The binder covers a surface of bacterial shikimate kinase made up of helices, a strand and the adjoining loops. It is a 70-residue minibinder in which an opening loop leads into two helices.

Target sequence: MNPSPNLFLVGPTGAGKTTIGQRLAAHYGLPFIDLDVEIEARCGMKIADMFEREGEAGFRTRESACLAEFSRREGIVLATGAGAVMDPANRETLAARGTVMMLGVDVDEQLDRLRHDTARPMIAGDDRRGRLESLAEHRNHLYEAIADLIFRGRHESVDDAAPRAIALLERHWKRS

Starting binder: SNKVEEEDFFYVREQPRMERMLEALKRQVREAYRDYMRAIKEGKPKEEIQEALELYLKMVEDLKELEAKQ

Structure prediction before any mutation:
């Protein structure tokens, strides 16, 4: 693992990238950036509306551009969208410019955490479990391919998970 | 002691990252080729077939570039 002042979080939807990421950023006194939030702010619309207007390919183009911009900063915690790793160029950027931590979650936990979430186009529809299992099959090996550190999810609150993630990073994250 | 159980909940990767990234990209190249061939077999519009071909060819080039970094 090469030293980096940047921490990049990857992982499936519902793994806690935003909530745990905010706690990590606060602990280290670093800016927290949620890439999906930044994409929405720049486009002036929700990701679901981007999918409707321009399709997934249009969103992925904006996602890659935004990632390339923010990853050039030093000393940030960046949460990526769950699909960012599908592009090999994004995987190379993340691996080259930061320490990558994968946040893991199993499908049962995802279903529980996402039970009231209707805003995500990649998991819309009646068979949410089948969709989440398909995403894990296609994407989990991509998260694992670039991860320096893997943080296993438990069925627990962010208040319980964040101290464990901090302990992992205190032992293994070489910031310089 | 309590610390032993906590270590079961995280993992530091031992296999070199370059090897893992190569394996992942090789898998994506195979998937892209399958998607291209399926588009032909199913008689998809020519634009869709061309897009699938271009994606496959780009991923082949990305793989060659990553292999050259070993």
């Amino acid at each position: 693992m090469n030293p980096s002042p940047n921490l990049f979080l990857v992982g499936p939807t519902g793994a806690g990238k935003t909530t745990i990421g905010q706690r990590l950023a606060a602990h280290y006194g670093l800016p927290f950036i949620d890439l999906d939030v930044e994409i929405e702010a720049r486009c002036g619309m929700k990701i679901a509306d981007m999918f409707e207007r321009e399709g997934e390919a249009g969103f992925r183009t904006r996602e890659s551009a935004c990632l390339a911009e923010f990853s050039r900063r030093e000393g940030i915690v960046l949460a990526t969208g769950a699909g960012a790793v599908m592009d090999p160029a994004n995987r190379e950027t993340l691996a080259a410019r930061g320490t990558v931590m994968m946040l893991g979650v199993d499908v049962d936990e995802q279903l529980d955490r996402l039970r009231h979430d209707t805003a995500r186009p990649m998991i819309a529809g009646d068979d949410r479990r089948g969709r989440l299992e398909s995403l894990a099959e296609h994407r989990n090996h991509l998260y694992e391919a670039i991860a320096d550190l893997i943080f296993r999810g438990r069925h627990e609150s962010v208040d319980d998970a964040a101290p464990r993630a901090i302990a992992l990073l205190e032992r293994h994250w070489k910031r310089s | 002691s309590n610390k032993v159980e906590e270590e079961d909940f995280f993992y530091v990767r031992e296999q070199p990252r370059m090897e893992r990234m190569l394996e992942a990209l090789k898998r994506q190249v195979r998937e892209a080729y399958r998607d291209y061939m399926r588009a032909i077999k199913e008689g998809k519009p020519k634009e869709e077939i061309q897009e699938a071909l271009e994606l496959y060819l780009k991923m082949v080039e990305d793989l060659k570039e990553l292999e050259a970094k070993q």

Every structure and binding effect here is computed, not measured. Each mutant is made from the reference, the best design so far, and compared with it. All mutations are in the binder, and residues numbered above 70 belong to the target.

## Mutant 1

What comes of changing phenylalanine 10 to methionine and arginine 27 to threonine?

Result: Predicted binding is about the same. In the loop, Met10 gives up the packing on target Leu168. In helix 1, Thr27 still touches target His141 but loses the hydrogen bonds to it and to the Glu137 backbone, suggesting that these are dispensable.

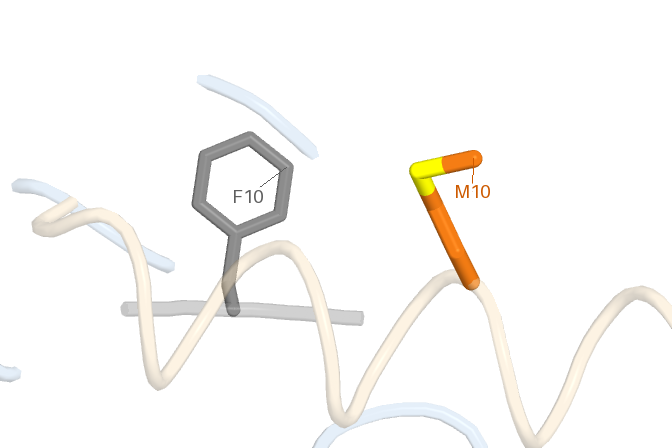
Phenylalanine 10 to methionine, old side chain gray and new orange; target residues, blue in other close-ups, are too distant to appear. Here and below, any dashes link polar atoms that lie close in one sampled model; the text goes by what most predictions agree on, which may be fewer bonds.

## Mutant 2

How does arginine 20 to tryptophan, in helix 1, fare?

Result: A large predicted loss. Arg20 rests on target Ala145 and hydrogen-bonds to the backbone of Ala145 and Ala147. The mutant cannot be placed reliably, so its contacts are unknown.

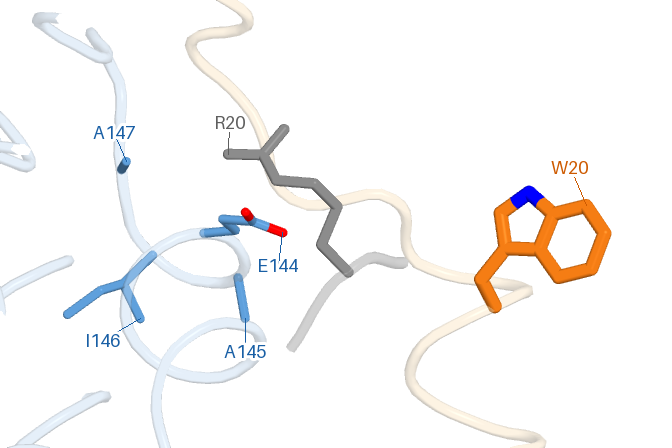
Arginine 20 to tryptophan, beside target Glu144 through Ala147.

## Mutant 3

What does glutamine 28 to serine do in helix 1?

Result: It brings a predicted gain and becomes the reference. Gln28 hydrogen-bonds to target Arg91 and the Met86 backbone and touches Leu142, whereas Ser28 bonds to His141. Binder Met21 and Ala24 gain packing on Ala145 and His141, respectively, while some other contacts lapse. The smaller side chain may let the helix settle closer there.

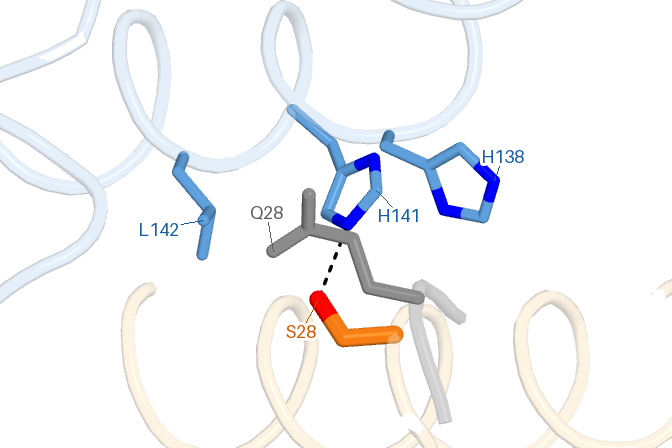
Glutamine 28 to serine, with target His138, His141 and Leu142.

## Mutant 4

Does phenylalanine 10 to serine make a difference?

Result: The prediction hardly moves. Ser10 still touches target Leu168, and binder Glu5 gains a salt bridge to Arg171 and a hydrogen bond to His172, without net benefit.

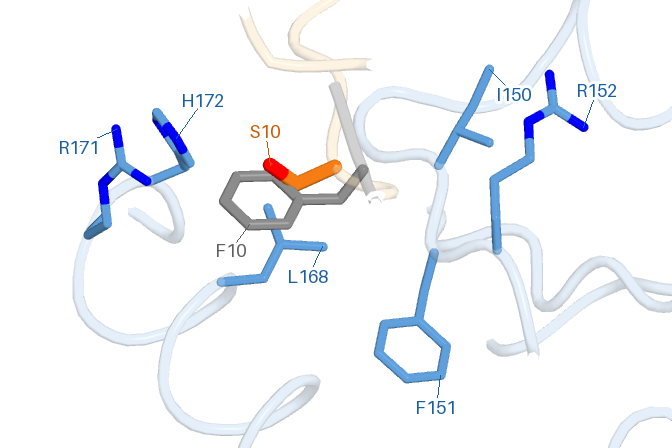
Phenylalanine 10 to serine, near target Leu168, Arg171 and His172.

## Mutant 5

What follows from arginine 20 to proline?

Result: The predicted loss is large, and no dependable pose emerges. Proline cannot donate arginine's hydrogen bonds to the target backbone, and it may also distort helix 1.

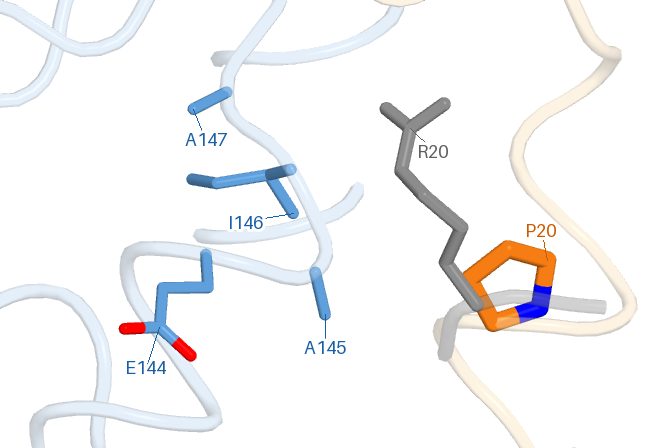
Arginine 20 to proline, with target Glu144 through Ala147.

## Mutant 6

How does arginine 20 to valine compare?

Result: Again, a large predicted loss. Val20 keeps the packing on target Ala145 but not the hydrogen bonds, which implies that packing alone is insufficient.

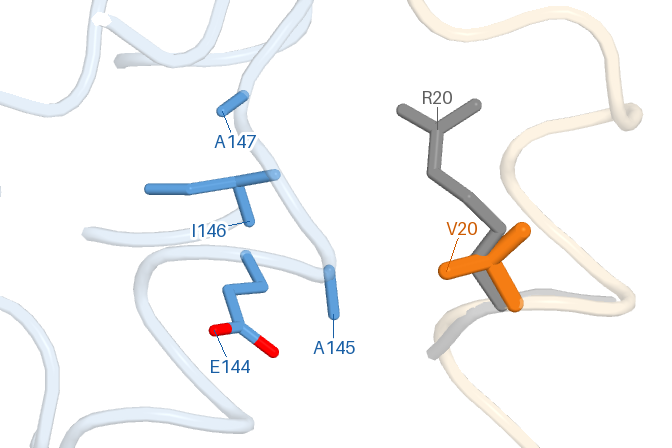
Arginine 20 to valine, facing target Glu144 through Ala147.

## Mutant 7

What happens with glutamate 7 to aspartate plus aspartate 62 to asparagine?

Result: Together they give a large predicted loss, with no trustworthy pose. In the reference, loop residue Glu7 has no stable contact, while Asp62 in helix 2 touches target Pro88 and forms a salt bridge with Arg91. Removing that charge is a plausible cause, but the mutations are not tested separately.

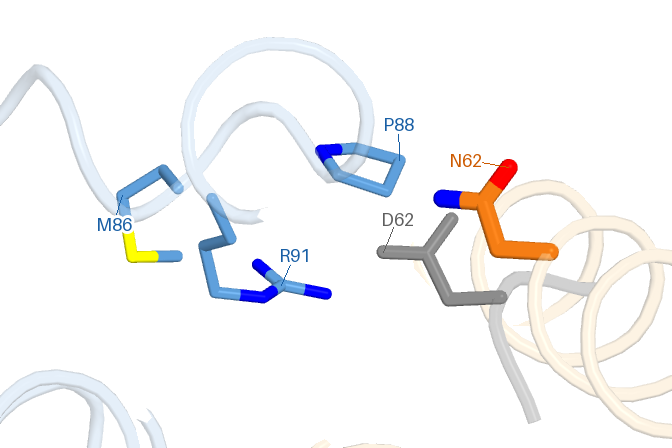
Aspartate 62 to asparagine, with target Met86, Pro88 and Arg91.

## Mutant 8

What is the effect of glutamate 31 to arginine with lysine 69 to arginine?

Result: A predicted loss. In helix 1, Arg31 lies against target Glu137, which Glu31 only grazes. In helix 2, Arg69 preserves the salt bridge to target Glu92. These contacts do not explain the loss.

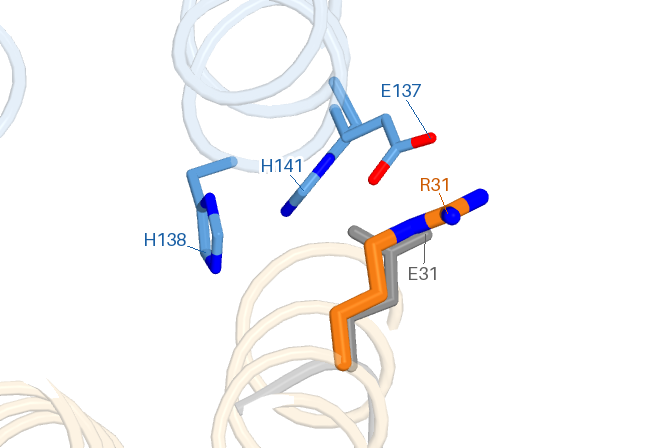
Glutamate 31 to arginine, near target Glu137, His138 and His141.

## Mutant 9

How does leucine 55 to threonine, in helix 2, turn out?

Result: A loss is predicted. Leu55 packs against target His138, which the shorter, more polar threonine apparently cannot reach. Binder Lys58 also loses its hydrogen bond to the Met86 backbone.

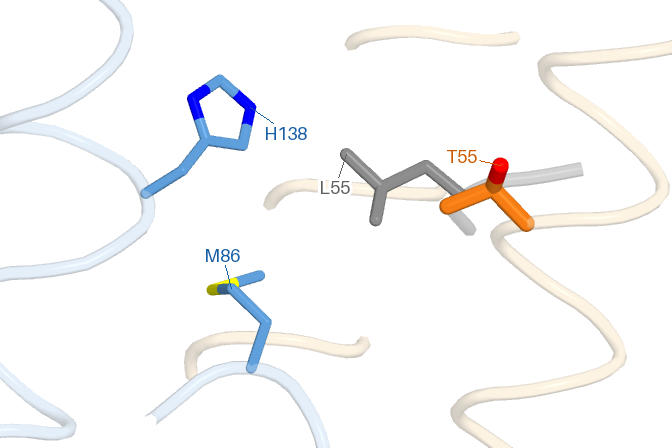
Leucine 55 to threonine, with target Met86 and His138.

## Mutant 10

What about phenylalanine 10 to leucine?

Result: Predicted binding holds level. Leucine takes over the contact with target Leu168, so an aromatic ring seems unnecessary.

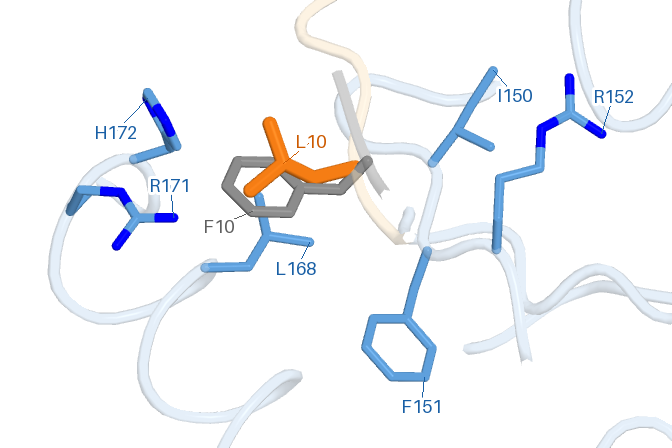
Phenylalanine 10 to leucine, near target Phe151 and Leu168.

## Mutant 11

What does aspartate 62 to tryptophan do?

Result: It causes a large predicted loss. Trp62 still touches target Pro88 but has no salt bridge to Arg91, and binder Met21, Ala24 and Lys58 lose contacts, though others form. Both lost charge and added bulk may contribute.

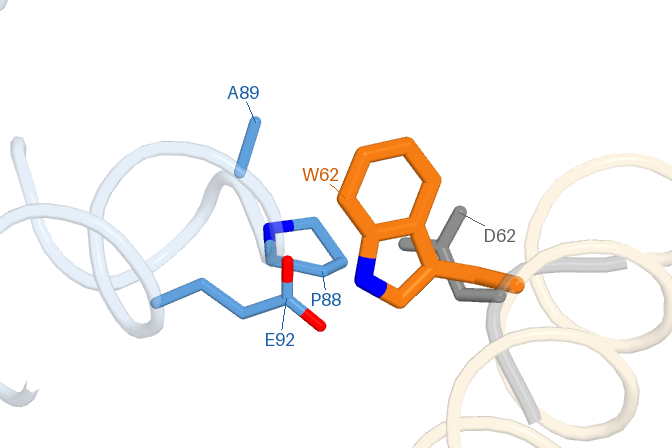
Aspartate 62 to tryptophan, with target Pro88, Ala89 and Glu92.

## Mutant 12

Does glutamate 7 to serine alter the prediction?

Result: Not appreciably. Glu7 has no lasting partner and Ser7 only brushes target Arg152. This tolerance points toward position 62 as the source of the loss in mutant 7.

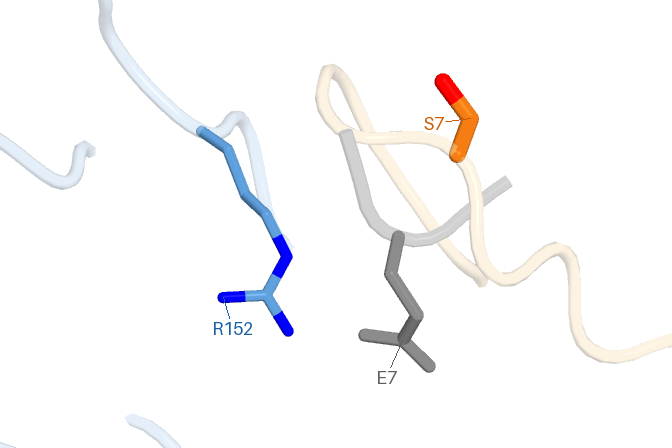
Glutamate 7 to serine, beside target Arg152.

## Mutant 13

How does arginine 13 to isoleucine, in the loop, fare?

Result: No clear change is predicted. Ile13 keeps the main-chain hydrogen bond with target Asp148 and the contact with Ile150, but loses the bond to the Glu144 backbone. New packing on Ala147 may compensate.

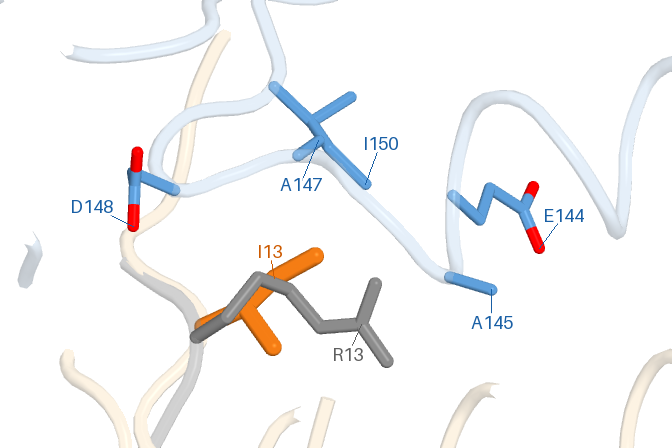
Arginine 13 to isoleucine, with target Glu144, Ala147, Asp148 and Ile150.

## Mutant 14

What comes of arginine 20 to leucine?

Result: A large loss is predicted. Leu20 scarcely reaches target Ala145 and lacks the hydrogen bonds. Like the other replacements, it suggests that this site needs arginine's long reach and hydrogen-donating tip.

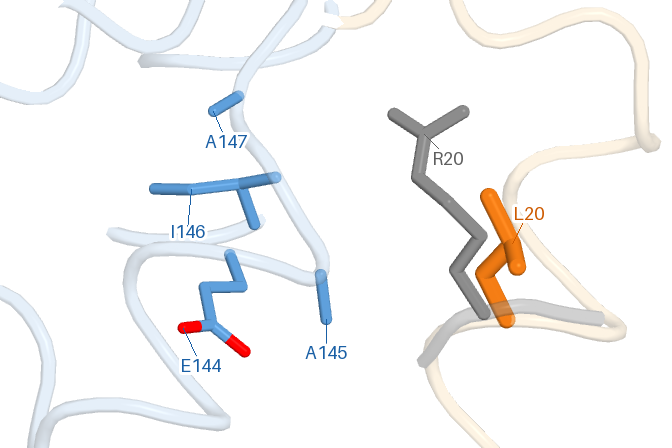
Arginine 20 to leucine, alongside target Glu144 through Ala147.

## Mutant 15

What happens with arginine 13 to asparagine plus glutamate 31 to isoleucine?

Result: The pair yields a predicted gain and becomes the reference. Asn13 retains the hydrogen bonds to the target backbone at Glu144 and Asp148 and adds another at Ala147. Ile31 turns glancing contact into packing on target Glu137 and His138, while binder Leu55 leaves His138. Either mutation, or both, could be responsible.

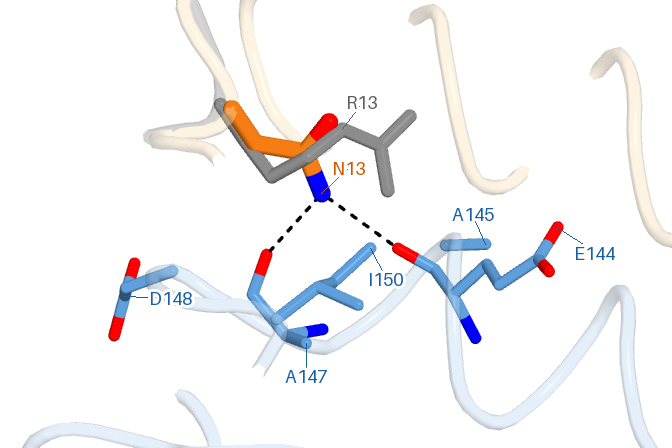
Arginine 13 to asparagine, with target Glu144, Ala147 and Asp148.

## Mutant 16

What does phenylalanine 10 to serine do in this reference?

Result: A predicted gain, and Ser10 is carried forward. Phe10 here touches target Phe151 and Leu168; serine keeps Phe151 and hydrogen-bonds to the Arg152 backbone in the strand. That bond is absent in mutant 4, which may explain why the same mutation is neutral there.

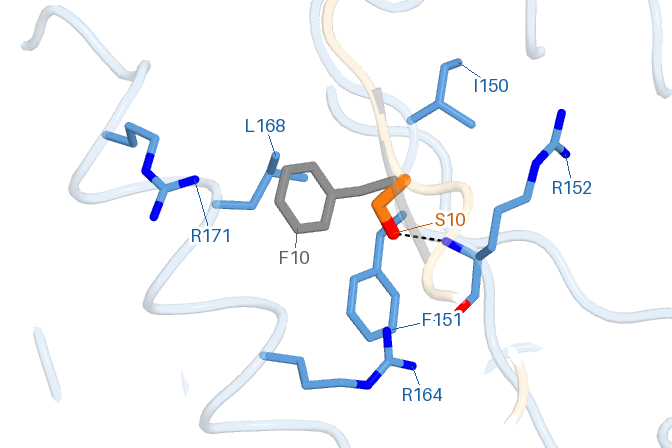
Phenylalanine 10 to serine, with target Phe151, Arg152 and Leu168.

## Mutant 17

How does arginine 27 to tyrosine compare?

Result: The prediction is essentially unchanged, so Arg27 stays. Both side chains lie against target His141, a contact that apparently needs no positive charge.

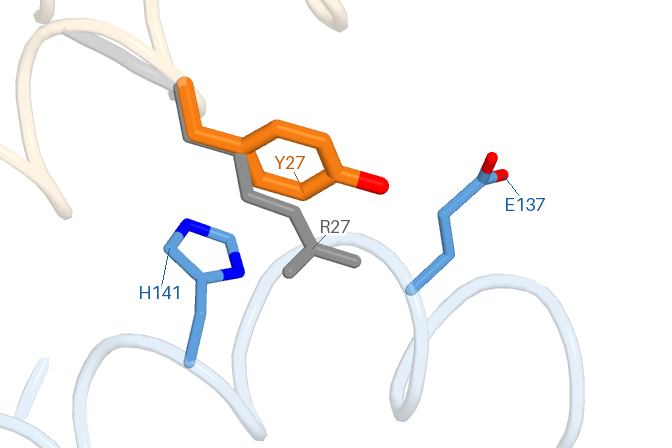
Arginine 27 to tyrosine, near target Glu137 and His141.

## Mutant 18

What follows from serine 10 to leucine with aspartate 35 to glutamate?

Result: The combination is a predicted loss. Leu10 shifts to target Ile150 and forfeits the bond to Arg152. In helix 1, Glu35 loses aspartate's hydrogen bond to target His138 and puts its negative charge near Glu137. Either change could be costly.

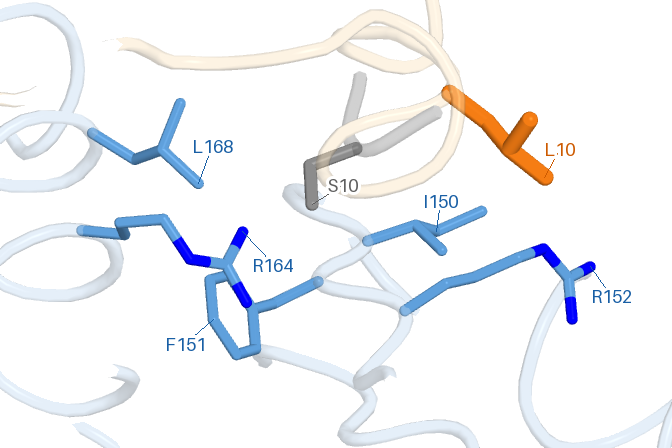
Serine 10 to leucine, with target Ile150, Phe151 and Arg152.

## What the target wants

The best design is mutant 16, a large predicted gain over the start, with a confidently modelled interface. It carries phenylalanine 10 to serine, arginine 13 to asparagine, glutamine 28 to serine and glutamate 31 to isoleucine.

Final binder: SNKVEEEDFSYVNEQPRMERMLEALKRSVRIAYRDYMRAIKEGKPKEEIQEALELYLKMVEDLKELEAKQ

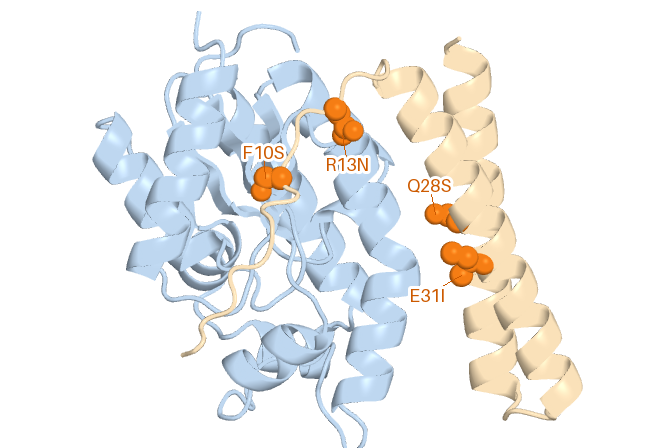
The final complex, target pale blue and binder pale orange, with side chains that differ from the start as orange spheres.

The predictions most strongly favor keeping binder Arg20, which hydrogen-bonds to the target backbone at Ala145 and Ala147, and Asp62, whose charge pairs with target Arg91. They also favor small hydrogen-bonding side chains: Ser28 facing His141 and, once Asn13 and Ile31 are present, Ser10 facing the Arg152 backbone. Polar Asn13 and nonpolar Ile31 are supported only as a pair.

Binder positions 7 and 27 appear tolerant. The predictions argue against nonpolar replacements at 20, a bulky uncharged residue at 62 and threonine at 55. Less certainly, because each comes with another mutation, they disfavor arginine at 31 and glutamate at 35, both near target Glu137.